A binder for this site has to cover greasy side chains while accommodating the charged and polar groups among them, which are costly to strip of water without offering a partner. The target is a NusG-like N-terminal domain-containing protein from Bacillaceae, and the site mixes leucines, prolines and aromatic rings with lysines, glutamates, an arginine and a glutamine. Nothing here has been assayed: all structures and effects on binding are a model's predictions.

Target sequence: MTEWSEDLKYKTGWFACKVTSGHEMKVANELKKLIQHPKWSQYIFDVFVPTEKTVDKKGKEKLKVLIKENIYIKMVLTQDVYSAIKIEGFRTPLPPKDPSPVPEEQMQGLFRFRND

The starting design, a 75-residue helical minibinder: NPFDDAEDFRSALQAFVLTLRSAIEEGDPNGRELARRARDQLRVAEAGAPESILENEEARETVRELRRLIRRALR

The predicted pose of the binder on its target:
């Protein structure tokens, strides 16, 4: 298991997280269930995948994932939370050895691509 | 080497590409600070990545686009 410094044990914020390619929405939707979980709702607050609306050849709207293999989780990242989010298709919060929150100004830019 | 492969390297930079492009298009007053952060992170990423990742064509394209956006944001 990844050993984090003491300063990183109780980080709160948005984390970029690596997932299996093509499973971004599936993993994100599964993790959203933890937001409503009696235990995990205190630590996991939101899940987000940057997308854009596109139109296929039949005129139907679809969501295109803009950053492959990535999802974003707003959470208090403890070792217990890390264990809870390591579901099928989830790989690691980033950076893998020493995860750190994405700066707020970058997240504000990404939220323009929120469609969930 | 902090990256598993070229796609991992590209993903680390892609968030900056999207956010800088958006900041430039909308005239976001924080665009210059975001560009400076992107520049610093690009230097760290390139310094840490092996040549096999840096020579990957898709990674090179992402680096070129990010550099272009940084320059536009900083003038």
């Amino acid at each position: 298991m990844t050993e984090w410094s003491e300063d990183l044990k109780y980080k709160t914020g948005w984390f970029a997280c690596k997932v299996t390619s093509g499973h971004e929405m599936k993993v994100a939707n599964e993790l959203k269930k933890l937001i409503q979980h009696p235990k995990w709702s205190q630590y996991i607050f939101d899940v987000f995948v940057p997308t854009e609306k596109t139109v296929d050849k039949k005129g139907k709207e679809k969501l295109k994932v803009l950053i492959k293999e990535n999802i974003y989780i707003k959470m208090v990242l403890t070792q217990d939370v890390y264990s809870a989010i390591k579901i099928e298709g989830f790989r690691t919060p980033l950076p893998p050895k020493d995860p750190s929150p994405v700066p707020e100004e970058q997240m504000q830019g990404l939220f323009r691509f929120r469609n969930d | 080497n902090p990256f598993d492969d070229a796609e991992d390297f590209r993903s680390a930079l892609q968030a900056f590409v999207l956010t800088l492009r958006s900041a430039i298009e909308e005239g976001d007053p924080n665009g210059r600070e975001l560009a400076r952060r992107a520049r610093d992170q690009l230097r760290v990423a390139e310094a840490g990545a092996p040549e096999s990742i840096l020579e990957n064509e898709e990674a090179r394209e992402t680096v070129r686009e990010l550099r272009r956006l940084i320059r536009r944001a900083l003038r």

Each variant is made from, and compared with, the best design so far, called the reference.

Following Gln14Trp and Ala15Trp in helix 1, the binder is predicted to bind more weakly. In the reference, its Gln14 rests against target Ile67, while its Ala15 only grazes target Ile67, Tyr72 and Gln106. With both tryptophans, the model cannot place the binder reliably. Two large rings may be too much for this space, though neither can be blamed individually.

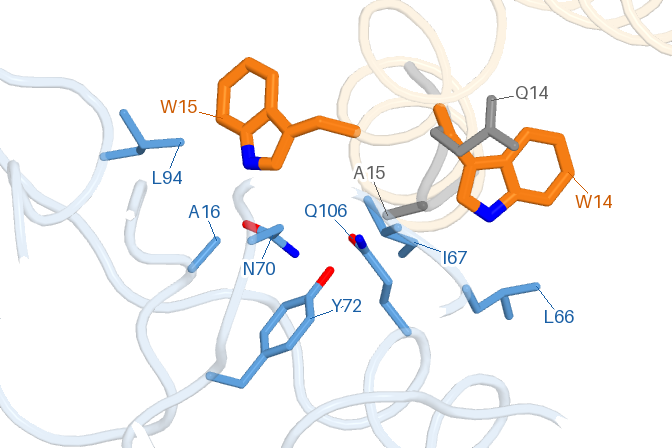
Gln14Trp and Ala15Trp, with old side chains in gray, new ones in orange, and target residues including Ile67, Tyr72 and Gln106 in blue. Dashes in these pictures mark polar contacts in a single prediction; the description keeps to bonds found in a majority of the models.

The next swap is Arg37Val in helix 2, and the predicted outcome is a decline in binding. Binder Arg37 lies against target Pro103, whereas the valine variant has no dependable docked structure. A shorter side chain might lose that contact in this setting, but there are no new contacts to check the idea against.

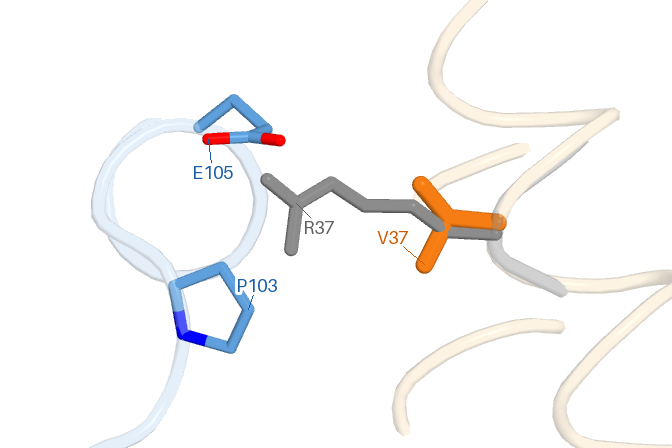
Arg37Val near target Pro103 and Glu105, with the variant laid onto the earlier design's pose.

If Thr19Asn and Glu26Ala are tested together, the model expects them to come out behind the reference. On helix 1, Thr19 touches target Gln106, Gly109 and Leu110, and Glu26 forms a salt bridge with target Arg112. The variant's placement is uncertain. Losing threonine's methyl group, glutamate's charge or both could account for the decline.

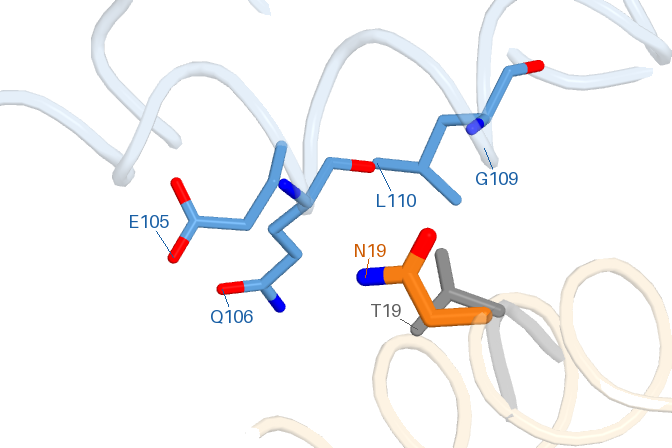
Thr19Asn beside target Gln106, Gly109 and Leu110.

Per the model, binding after Ala15His and Ser22Tyr, both in helix 1, moves sharply upward. Where alanine hardly reached, His15 hydrogen-bonds to target Tyr72 and nestles against that ring and target Val102, Gln106 and Leu110. Binder Tyr22 gives up serine's hydrogen bond to target Arg112 but still lies against it and reaches target Phe113.

The binder also shifts, bringing its Pro2 and Phe3 onto the target loop around Pro95, while its Ser11, Thr19 and Glu26 shed some contacts. Both new rings plausibly fill underused space, but their contributions cannot be separated. This variant becomes the reference.

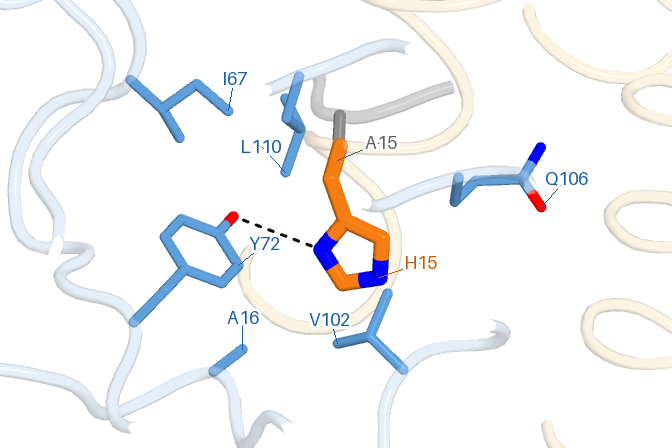
Ala15His among target Tyr72, Val102, Gln106 and Leu110.

With Phe16His in helix 1 and Glu33Arg in helix 2, the binder is predicted to bind much more weakly. Its Phe16 covered target Pro103 and Gln106; histidine hydrogen-bonds to the glutamine but leaves the proline. Binder Arg33 turns a repulsion with target Glu105 into a salt bridge, and binder Tyr22 stops packing against target Arg112. The new polar pairings apparently fail to repay the lost packing.

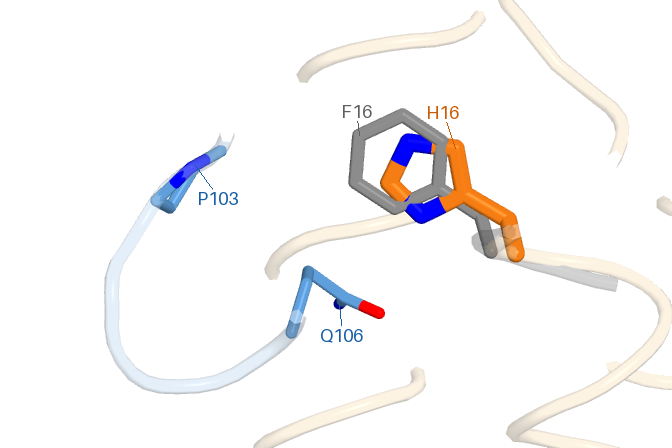
Phe16His beside target Pro103 and Gln106.

Pro2Asp alters the binder's N-terminal loop, and the computed result is essentially no change. Like proline, aspartate touches target Pro95 and makes a backbone-to-backbone hydrogen bond with target Lys97. Such a bond needs no particular side chain, which may explain the tolerance, even with a like charge near target Asp98. The reference keeps proline.

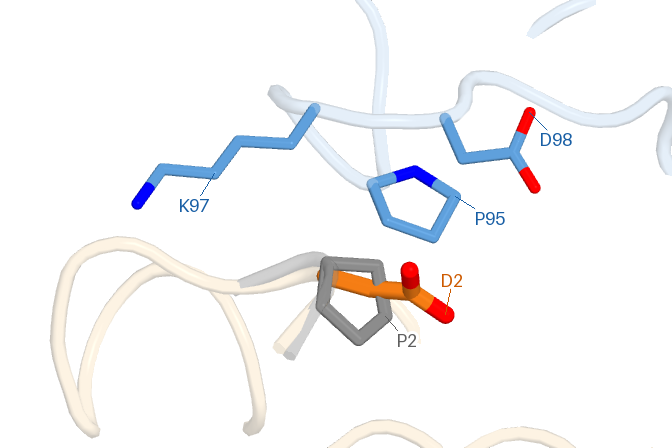
Pro2Asp with target Pro95, Lys97 and Asp98.

A variant carrying Pro2Ala and Phe3Gly is expected to come out far behind the reference. Both original residues lean on target Pro95, with Pro2 also bonding to the backbone of target Lys97, and without them no trustworthy pose emerges. Removing proline and introducing glycine may make the loop too flexible, in addition to stripping away contact surface.

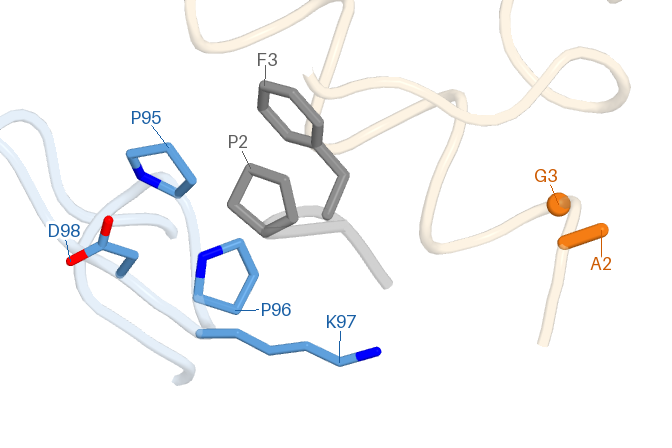
Pro2Ala and Phe3Gly laid onto the earlier design's pose, alongside target Pro95 through Asp98.

Modelled binding moves upward after Glu7Ser in helix 1. Glutamate formed a salt bridge with target Lys18 but also sat near the negative charge of target Glu69. Serine hydrogen-bonds to that lysine through both side chain and backbone, so the likely benefit is keeping the partner while shedding the repulsion. Ser7 joins His15 and Tyr22 in the reference.

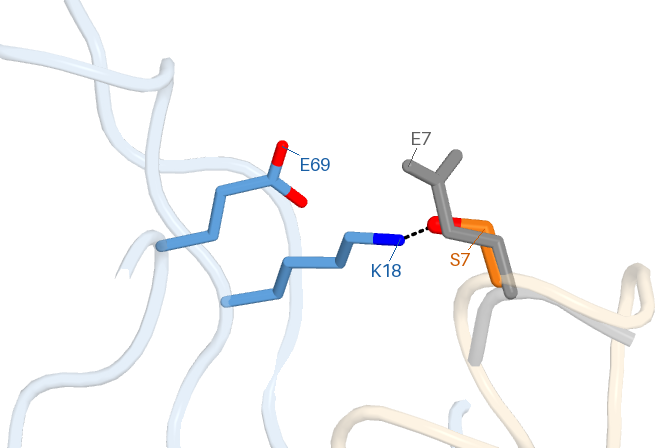
Glu7Ser with target Lys18 and Glu69.

Following Ser11Asp and Phe16Ser in helix 1, predicted binding is weaker. Asp11 retains serine's backbone hydrogen bond to target Asn70 and pairs with target Lys18, but puts negative charge near target Glu69. Ser16 trades packing on target Pro103 and Gln106 for a hydrogen bond to the latter, and binder His15 loses its bond to target Tyr72. The repulsion and either loss could all contribute.

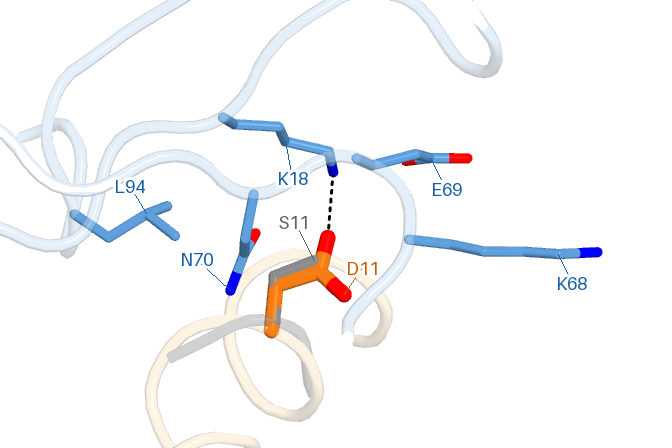
Ser11Asp near target Lys18, Glu69 and Asn70.

Phe3Gln and Glu33Arg are made together, and predicted binding stays about the same, so neither is kept. Gln3 lacks phenylalanine's steady contact with target Pro95, and binder Pro2 and Asp4 also lose contacts with that loop. Arg33 touches target Glu105 as glutamate did, without the repulsion but here without a salt bridge. The effects may cancel, or these loop contacts may be worth little.

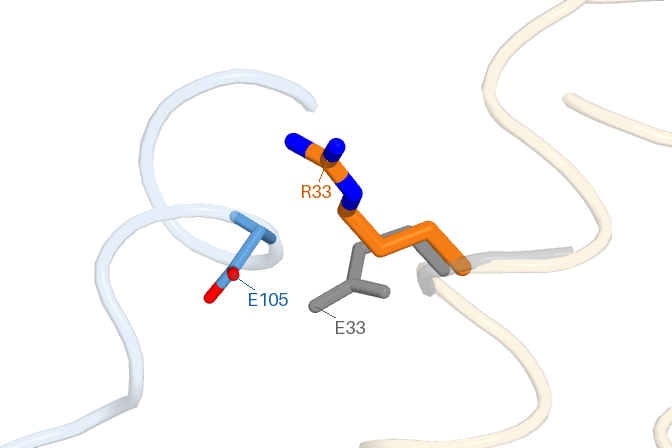
Glu33Arg next to target Glu105.

If Asp8His is tested, it should, by prediction, fall far behind the reference. This helix 1 aspartate forms a salt bridge with target Lys18 and touches target Leu94 and Pro96. Histidine lies against target Leu94 and Pro95 with no bridge, and the binder shifts, gaining some contacts while losing others along its N-terminal loop. The single swap suggests that a negative charge matters here.

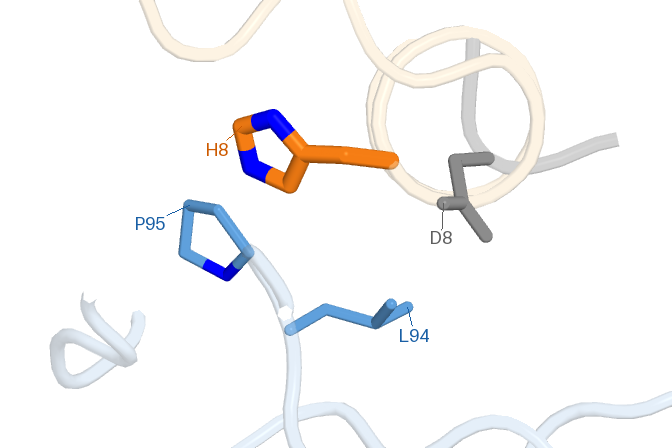
Asp8His by target Leu94 and Pro95, with the old binder laid onto the new pose.

According to the model, binding after Tyr22Asn and Leu34Phe moves downward. Asn22 still touches target Arg112 and Phe113 but lacks the hydrogen bond that tyrosine makes to the arginine in the current reference. On helix 2, Leu34 fits against target Glu105 and Gln106, its backbone bonding to the latter, whereas phenylalanine merely brushes target Glu105 and Gly109. Either swap could carry the cost.

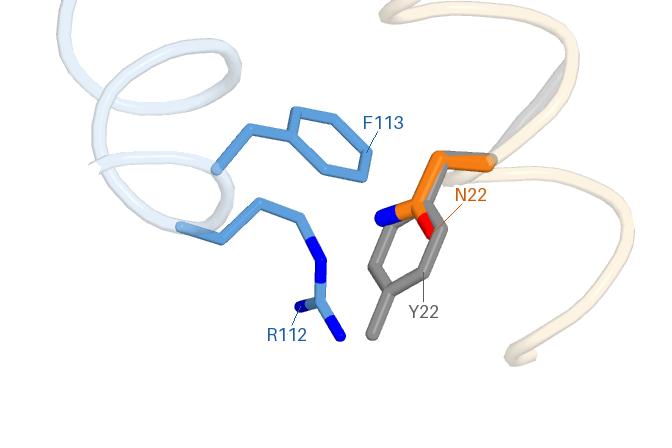
Tyr22Asn beside target Arg112 and Phe113.

After Leu34Ile alone, the binder is predicted to hold the target far more weakly. Isoleucine only skims target Gln106, losing leucine's packing and backbone hydrogen bond, and binder Gln41 leaves target Pro103. The two side chains are isomers, so shape is the likely cause: branching next to the backbone may seat helix 2 less well.

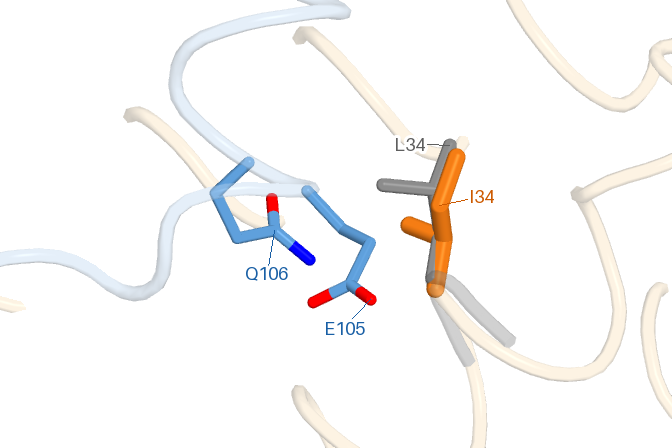
Leu34Ile near target Glu105 and Gln106.

The binder next receives Thr19Tyr and Gln41Ile, and the computed outcome is a steep decline. Its Thr19 sits against target Gly109 and Leu110, and its Gln41, on helix 2, against target Pro103. The variant cannot be docked with confidence. Helices often approach closely at a glycine, so tyrosine may not fit, although the isoleucine could also be responsible.

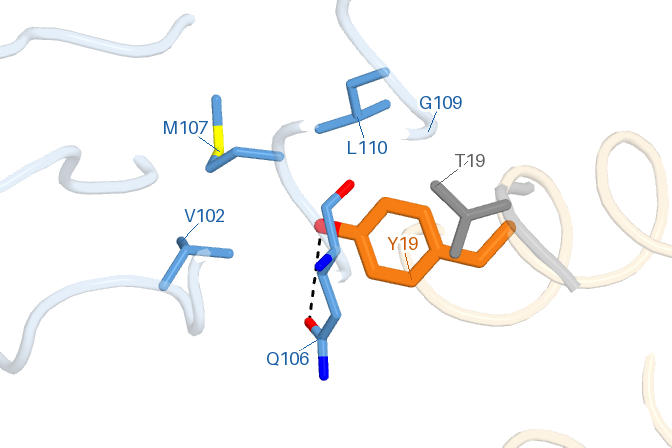
Thr19Tyr among target Gln106, Met107, Gly109 and Leu110.

Leu34Lys is expected to trail the reference by a wide margin. Lysine makes only glancing contact with target Gly109, abandoning leucine's hold on target Glu105 and Gln106, and forms no salt bridge with that glutamate. Binder Glu26 gains one with target Arg112, apparently too little compensation. As with isoleucine, the loss of leucine's fit seems the best explanation.

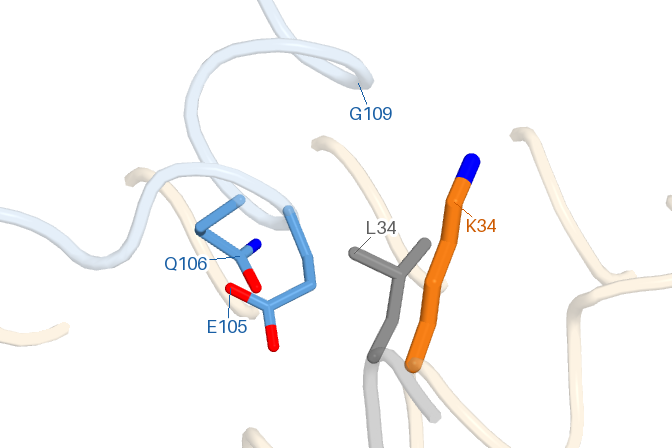
Leu34Lys with target Glu105, Gln106 and Gly109.

Computed binding moves downward after Glu33Tyr and Leu34Thr. Tyr33 keeps contact with target Glu105 and removes the like charge, but Thr34 scarcely reaches target Gln106, and binder Phe16 and Gln41 both come off target Pro103. This resembles the other replacements of binder Leu34, though the pairing prevents a firm attribution.

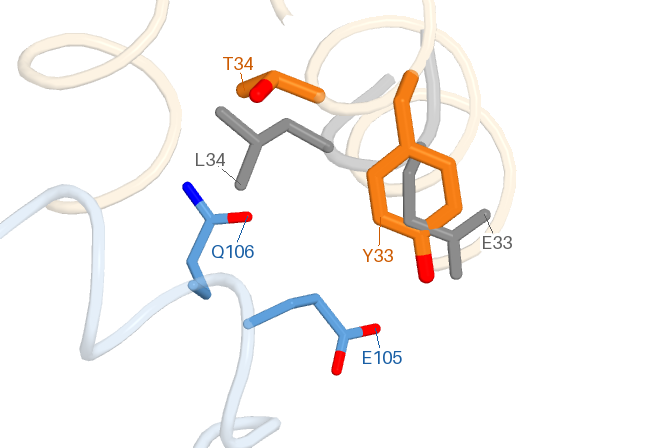
Glu33Tyr and Leu34Thr near target Glu105 and Gln106.

Following Pro2Val and Arg37Val, the binder is predicted to bind more strongly, and both swaps are kept. Val2 preserves proline's contacts and adds packing against target Asp98. Val37 exchanges a salt bridge with target Glu105 for packing against that residue and target Pro103. Binder His15 and Thr19 gain contacts with target Gln106, while binder Phe16 leaves target Pro103 and binder Leu34 loses its packing.

Arg37Val alone was unfavorable in the starting design. The shifted pose may now suit it, or Val2 may supply the gain; the contacts do not settle which.

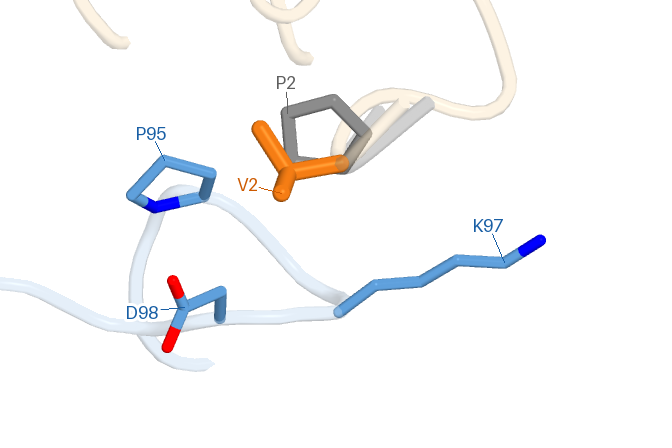
Pro2Val alongside target Pro95, Lys97 and Asp98.

This variant is the best overall. It carries Pro2Val, Glu7Ser, Ala15His, Ser22Tyr and Arg37Val, has a confidently modelled interface, and is predicted to bind far better than the start.

Its sequence: NVFDDASDFRSALQHFVLTLRYAIEEGDPNGRELARVARDQLRVAEAGAPESILENEEARETVRELRRLIRRALR

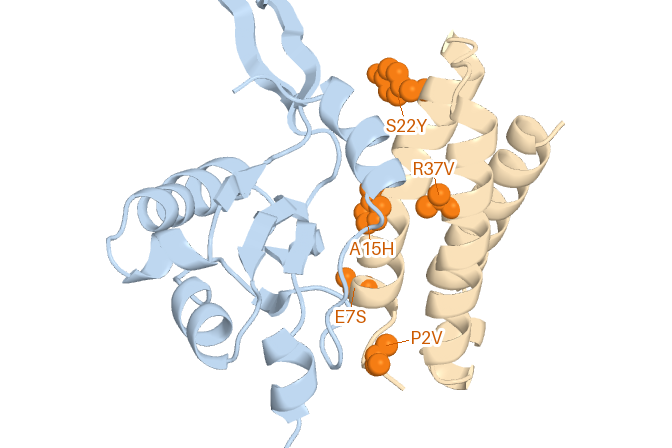
The whole final complex, with the target in pale blue, the binder in pale orange, and side chains that differ from the start as orange spheres.

The predictions favor a binder whose helix 1 carries most of the interface. At its center they favor histidine at 15, bonding to target Tyr72 among nonpolar neighbors, together with tyrosine at 22 against target Phe113. Binder Leu18, never varied, covers target Leu66, Ile67 and Phe113. Phenylalanine at 16 and compact threonine at 19 also appear preferred, on the evidence of paired swaps. Near target Lys18, the model favors aspartate at 8 and neutral serine at 7, and designs with an acid at 7 or 11, close to target Glu69, fare less well.

On helix 2, the predictions favor leucine at 34, since every variant replacing it falls behind, even though its packing is absent from the final model. Valine at 37 is favored only as tried with Val2 in the improved background. They argue against paired tryptophans at 14 and 15, against cutting positions 2 and 3 down to alanine and glycine, and against assuming that a new salt bridge or hydrogen bond will repay lost packing.